How does a protein grip a greasy patch ringed by negative charge? That is the problem posed by this site on a DUF2185 domain-containing protein from Bacteroidales. Its strands present leucine and aromatic side chains, while the surrounding loops are rich in aspartate and glutamate, whose carboxylates are costly to pull away from water. Every structure and effect described here is predicted, and none rests on a measurement.

Target sequence: MKLKEEQKNKSVLTTSYVLTNGSPVTFVLYDEDGDWQLFGEEDVTDDEDAYLVSVDEILEMEPALRKLPDLQPGQAATREKDSTRWFIVEEEK

Starting minibinder, 69 residues: SDEETAEALRATRDRFARRNNRRYQITANIIAGLLRVFDAGGGVADLIPRQLALVNFFVDRYARRRARQ

In silico complex, binder last:
């Protein structure tokens, strides 16, 4: 599944750092249940920094997500904050 | 029920916390924050709208997993 091909109104999980502070999204998880989790490099210790946004909104805020490769459920991808090249995280046991 | 909701959140938190990856810990930390409401004796009625949306986001997937057996 590519994020850019997902339903535009679907809710995805992100952080206030991404939404409010303009932090780059550097980690994407397409989890085993078909939901998306999109984080920057900031550590998050509580729910107060967590937000749901639509796919359409996060794609507009972080254009690098349009280059996200096809992910299988349970796969994640990472990038360096100054790069638009994504690397799929290898599966762990 | 509030007990079923808390159980779903705990199971989901534990699933993410078991991964040896700092980014999966972020998700576990978020769920742990939501659980503090329940651990203090509260329930779904005590959640603010942002928290309620997050709880529903996590609980919906747990319910689907259980239905698949």
């Amino acid at each position: 599944m590519k994020l850019k091909e997902e339903q535009k109104n679907k809710s995805v999980l992100t952080t206030s750092y991404v939404l409010t502070n303009g932090s780059p999204v550097t980690f994407v998880l397409y989890d085993e249940d078909g939901d998306w989790q999109l984080f920057g490099e900031e550590d998050v210790t509580d729910d107060e920094d967590a937000y749901l946004v639509s796919v359409d909104e996060i794609l507009e805020m972080e254009p690098a997500l349009r280059k996200l490769p096809d992910l299988q459920p349970g796969q994640a991808a990472t990038r360096e904050k100054d790069s638009t090249r994504w690397f799929i995280v290898e599966e762990e046991k | 029920s509030d007990e079923e909701t808390a159980e779903a959140l705990r199971a989901t938190r534990d699933r993410f916390a078991r991964r040896n990856n700092r980014r999966y810990q972020i998700t576990a930390n978020i769920i742990a924050g939501l659980l503090r409401v329940f651990d203090a004796g509260g329930g779904v009625a005590d959640l603010i709208p942002r928290q309620l949306a997050l709880v529903n986001f996590f609980v919906d997937r747990y319910a689907r997993r259980r239905a698949r057996q």

The binder meets the site mainly through helices 2 and 3. Its Y24, I26, I30 and L54 cover nonpolar surface, and its arginines reach toward the acidic loops. Each candidate is made from, and compared with, the best design so far, called the parent sequence.

We begin with A11D and R23G together: a better binder, by prediction. Position 11, in helix 1, has no lasting contact with the target in either form. In helix 2, R23 lay against target F27, whereas glycine only grazes F27, L29, Q37 and F39. The neighbouring binder residue R22 now settles on F27 and hydrogen-bonds to the backbone of target G40 and E42, although binder F16, F57 and F58 lose some packing. Removing the long side chain may let helix 2 seat differently, but the effects of the two changes cannot be separated. Both enter the parent sequence.

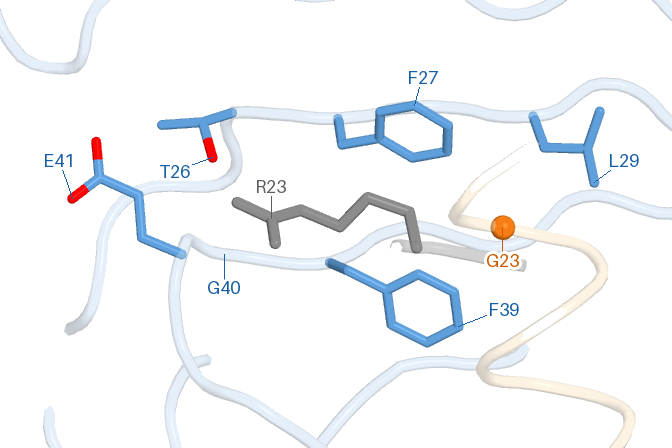
R23G near target F27, L29 and F39, with the old side chain in gray, the new residue in orange and target residues in blue. The close-ups each come from a single predicted structure, whose polar contacts are dashed; the text follows the consensus of the predictions, so the two can differ.

Predicted binding with F57H, in helix 3, improves. The phenylalanine touched target S11, D35 and L52; histidine keeps only L52, and binder R61 stops packing against target D33. The contacts alone do not explain the gain, though a smaller, polar ring may be easier to accommodate beside a carboxylate. H57 is carried forward.

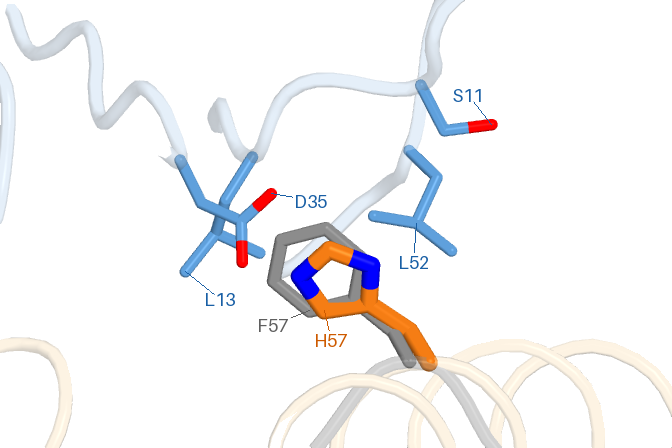
F57H with target S11, L13, D35 and L52.

The N21Y variant shows poorer predicted binding. This binder loop residue trades target L29 for F27, V89 and E91. Meanwhile binder R22 comes off F27, and binder Y24 loses its packing on target D31 and its hydrogen bond to the E32 backbone. The new ring seems to find room at its neighbours' expense, so N21 stays.

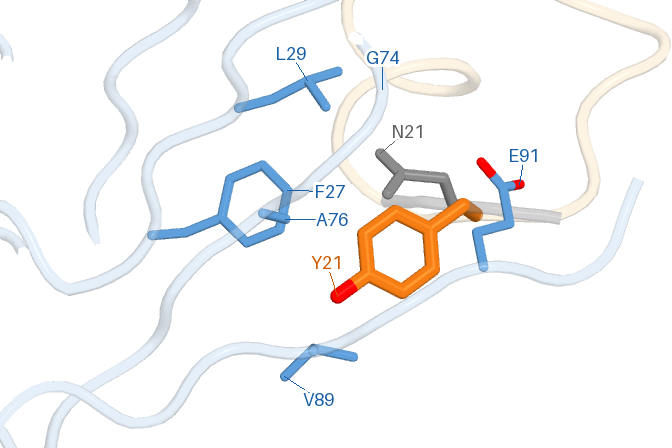
N21Y among target F27, L29, V89 and E91.

For binding to the target, the helix 3 pair R50L and F58R is predicted to be very harmful. R50 formed a salt bridge with target D47, hydrogen-bonded to its backbone and rested on E48 and Y51; leucine offers only packing against A50 and Y51. Position 58 exchanges a glancing touch on target L13 for salt bridges to D31 and D35. In helix 2, T27 loses target L13, and N29 loses V44 and T45. Removing the polar anchor at position 50 is a plausible cause, but so is placing a charge near L13. Neither change is kept.

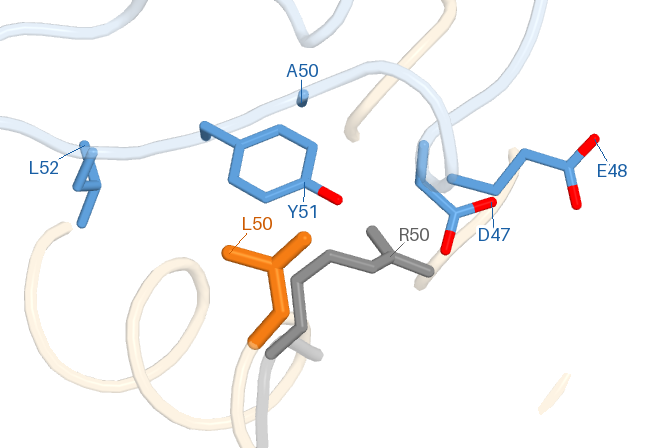
R50L with target D47, E48, A50 and Y51.

I48T in a binder loop leaves modelled binding about as it is. Neither isoleucine nor threonine holds a steady contact with the target, so the added polarity presumably matters little to the interface. The parent sequence stands.

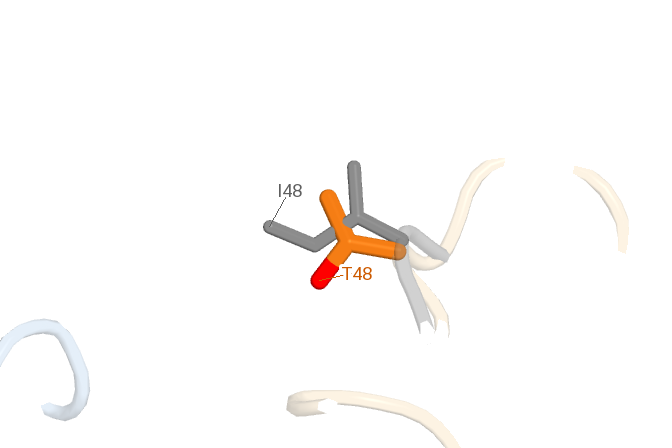
I48T, with no target residue near enough to be drawn.

Next, L54V in helix 3: a worse binder in the prediction. Leucine rests on target A50 and L52, while valine, shorter by a carbon, merely brushes these and L13. Binder T27 also slips off L13. Both side chains are hydrophobic, which suggests that reach matters here. L54 is retained.

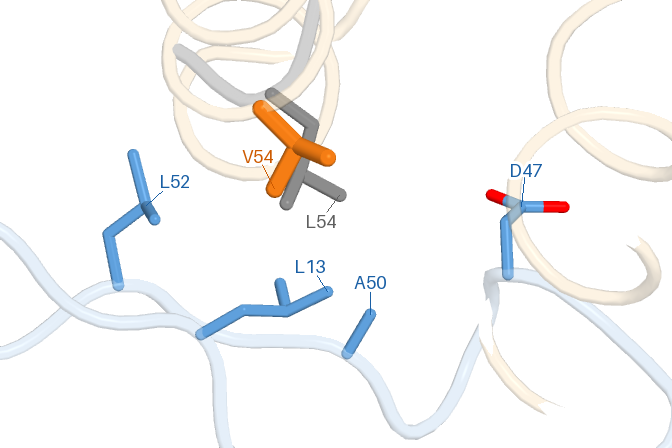
L54V facing target L13, A50 and L52.

Computed binding with A63R holds roughly level. This helix 3 position has no persistent target partner as alanine or as arginine. Positive charge without a partner appears to buy little, even against an acidic target, and the parent sequence keeps alanine.

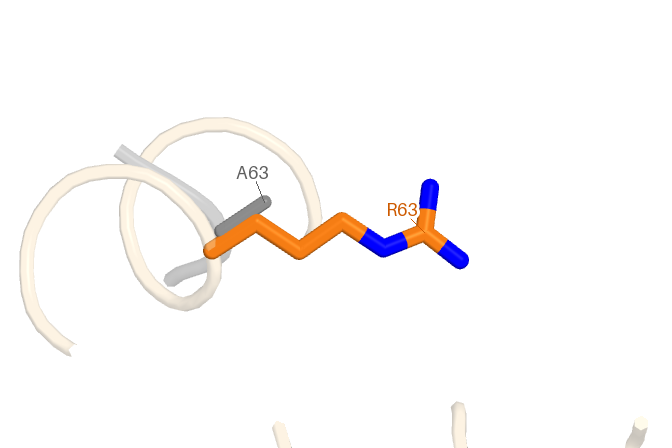
A63R, with no target residue within drawing distance.

The R61M variant shows better predicted binding. From helix 3, arginine formed salt bridges with target D31, D33 and D35. Methionine gives these up and lies against D33 and D35, while binder R65 gains a salt bridge to D33. A salt bridge must repay the cost of stripping water from both partners, so perhaps this spot is better filled by a flexible, neutral chain, with the charge supplied from one helical turn away. M61 joins the parent sequence.

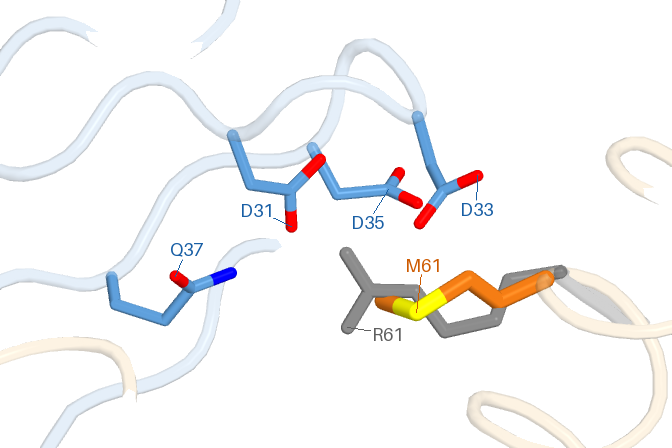
R61M beside target D31, D33, D35 and Q37.

For predicted binding, Q51R is essentially inconsequential. This helix 3 glutamine hydrogen-bonded to target D47. Arginine makes salt bridges to D47 and E48, and binder R50 pairs with E48 too. The added attraction may be offset by desolvation or by crowding of like charges. Q51 remains.

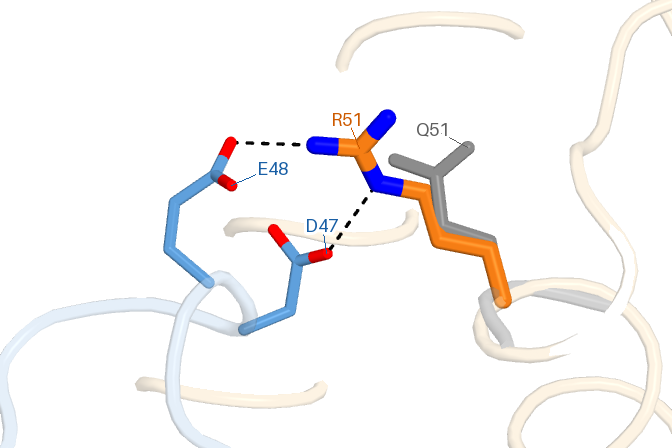
Q51R with target D47 and E48.

The charge reversal R36E in binder helix 2 leaves expected binding much as it was. The salt bridge to target D46 disappears, and glutamate finds no stable partner. Elsewhere, binder R15, F16 and I30 pick up contacts with target D33, D31 and L13, respectively. Either these compensate or the original bridge contributes little. The change is not adopted.

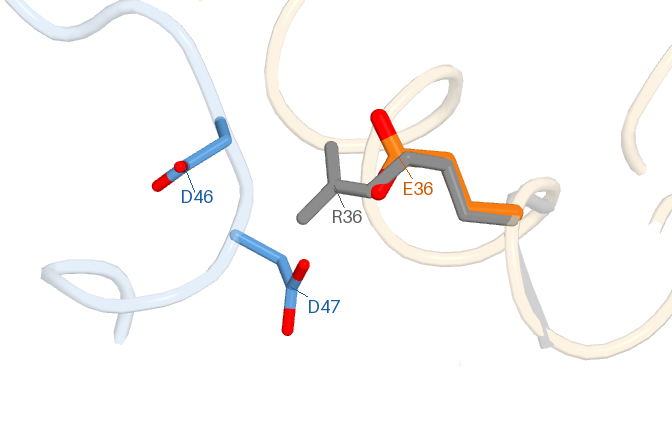
R36E near target D46 and D47.

R22W with G23Q, both in helix 2: a worse binder, as modelled. Tryptophan leans on target E41 and E42 but lacks the arginine's packing on F27 and its hydrogen bonds to the G40 and E42 backbone. Glutamine now touches F27. Binder Y24 also gains F27 but loses D31 and E32, and binder T27 loses L13. The cost could come from removing R22, from filling position 23, or from both. The parent sequence is unchanged.

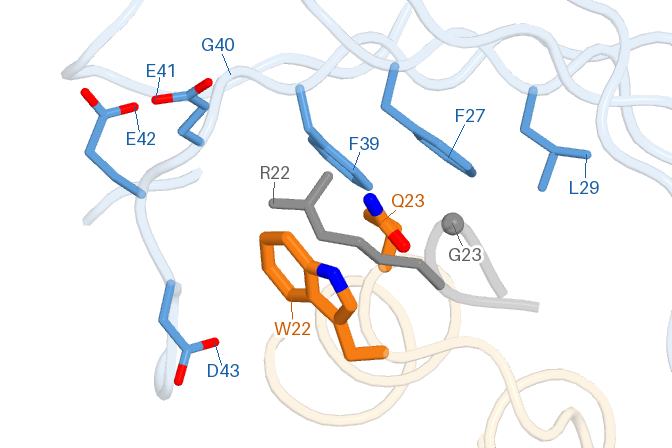
R22W and G23Q with target F27, G40, E41 and E42.

Predicted binding with Y24M worsens. Methionine preserves this helix 2 position's contact with target L29, but not the packing on D31 or the hydrogen bond to the E32 backbone, and binder T27 again leaves L13. Tyrosine probably suits this boundary between strand and loop because it combines a broad ring with a hydroxyl group. It stays.

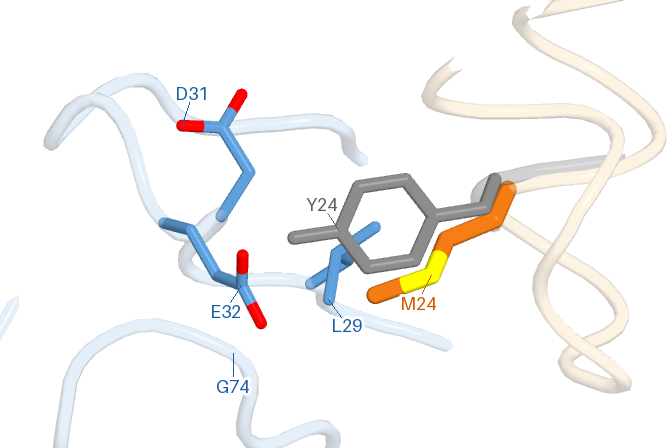
Y24M beside target L29, D31 and E32.

The T27I variant shows poorer computed binding. Threonine, in helix 2, sits against target L13. Isoleucine meets Q37 instead, and binder R50 loses its hydrogen bond to the backbone of target A50. The larger side chain may shift the fit, or the hydroxyl may be missed. T27 is kept.

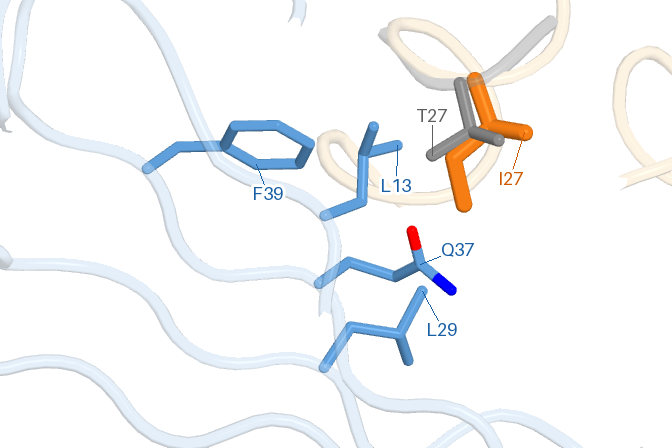
T27I among target L13, L29, Q37 and F39.

For binding to the target, A53I is predicted to make little difference. In helix 3, isoleucine turns alanine's faint touch on target L52 into full packing, and binder R15 and F16 gain contacts with target D33 and D31. However, binder T27 loses L13 and R50 loses its bond to A50. Gains and losses may cancel, and A53 remains.

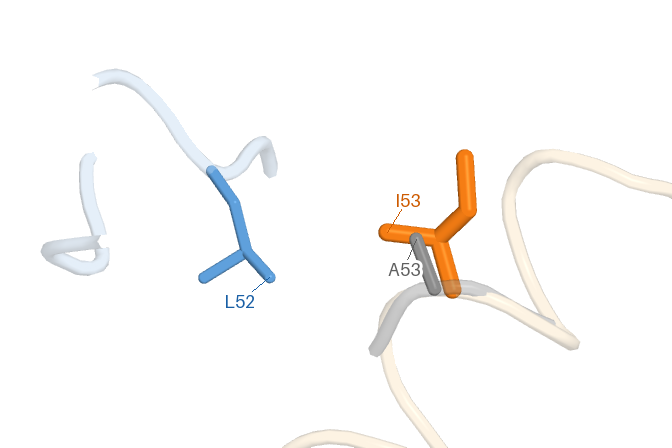
A53I next to target L52.

M61Y in binder helix 3 weakens predicted binding. Tyrosine keeps methionine's packing on target D33 and D35, extends it to D31, and hydrogen-bonds to D31 and D35. Binder N21 and T27 gain contacts as well, so the contacts offer no direct explanation. As with arginine, polar bonds to this aspartate cluster may fail to repay their cost, and a rigid ring adapts less readily. M61 stays.

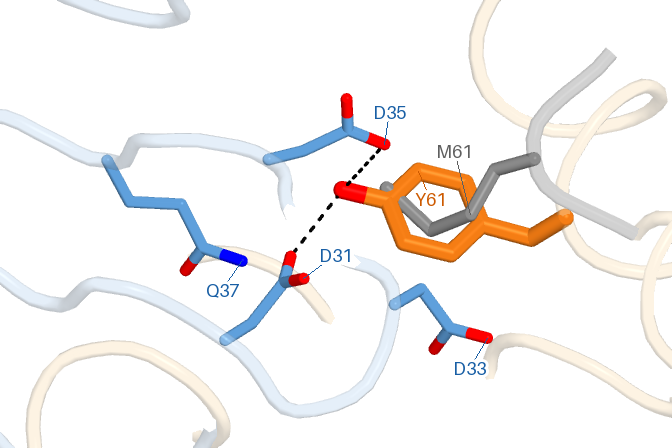
M61Y with target D31, D33, D35 and Q37.

Consider G23I in helix 2: a worse binder, by prediction. Where glycine skimmed the surface, isoleucine presses on target F27, V28, L29, Q37 and F39. Yet binder Y24 loses D31 and E32, and binder T27 loses L13, just as in the candidate containing Q23. A side chain here probably props the helix out of its preferred position. Glycine is retained.

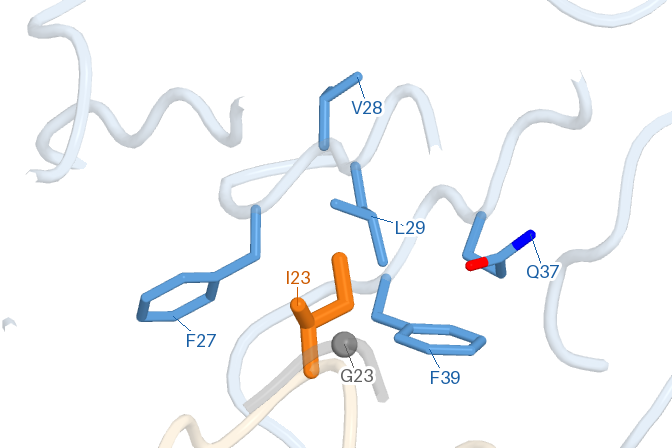
G23I against target F27, V28, L29, Q37 and F39.

The best design overall carries A11D, R23G, F57H and R61M. It is predicted to bind far better than the starting design, and its interface is modelled with confidence.

Final sequence: SDEETAEALRDTRDRFARRNNRGYQITANIIAGLLRVFDAGGGVADLIPRQLALVNHFVDMYARRRARQ

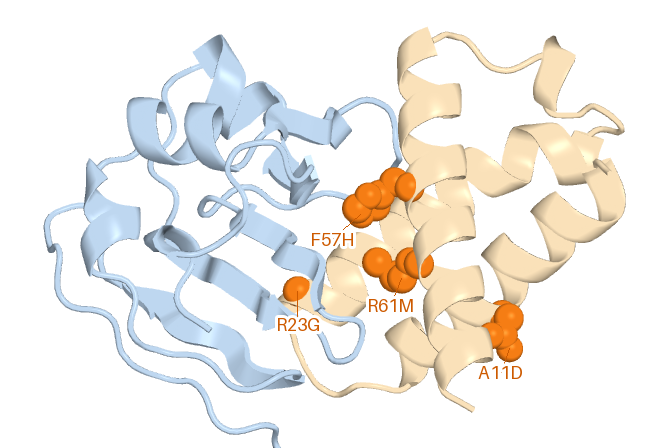
The final complex, with the target in pale blue, the binder in pale orange and the side chains that differ from the start as orange spheres.

What, then, does this target want? Along binder helix 2, the predictions favor a close fit: glycine at 23, tyrosine at 24 to span target L29, D31 and E32, and a small threonine at 27 against L13. Binder I26 and I30 supply further packing, though neither was varied. Along helix 3, they favor leucine's reach at 54, histidine over phenylalanine at 57, and flexible, neutral methionine at 61.

The favored design also keeps binder R22 and R50, which combine packing with hydrogen bonds to the target backbone, although each was replaced only alongside another change. Binder R64, R65 and R68 pair with target D33 and D35. Extra positive charge at 51 or 63 brings no clear predicted gain, and the salt bridge from 36 appears dispensable.

The predictions argue against added bulk at binder positions 21, 23 and 27, a shorter chain at 54, and arginine or tyrosine at 61. On this surface, judge a new side chain by what happens to its neighbours' contacts as well as by the contacts it makes itself.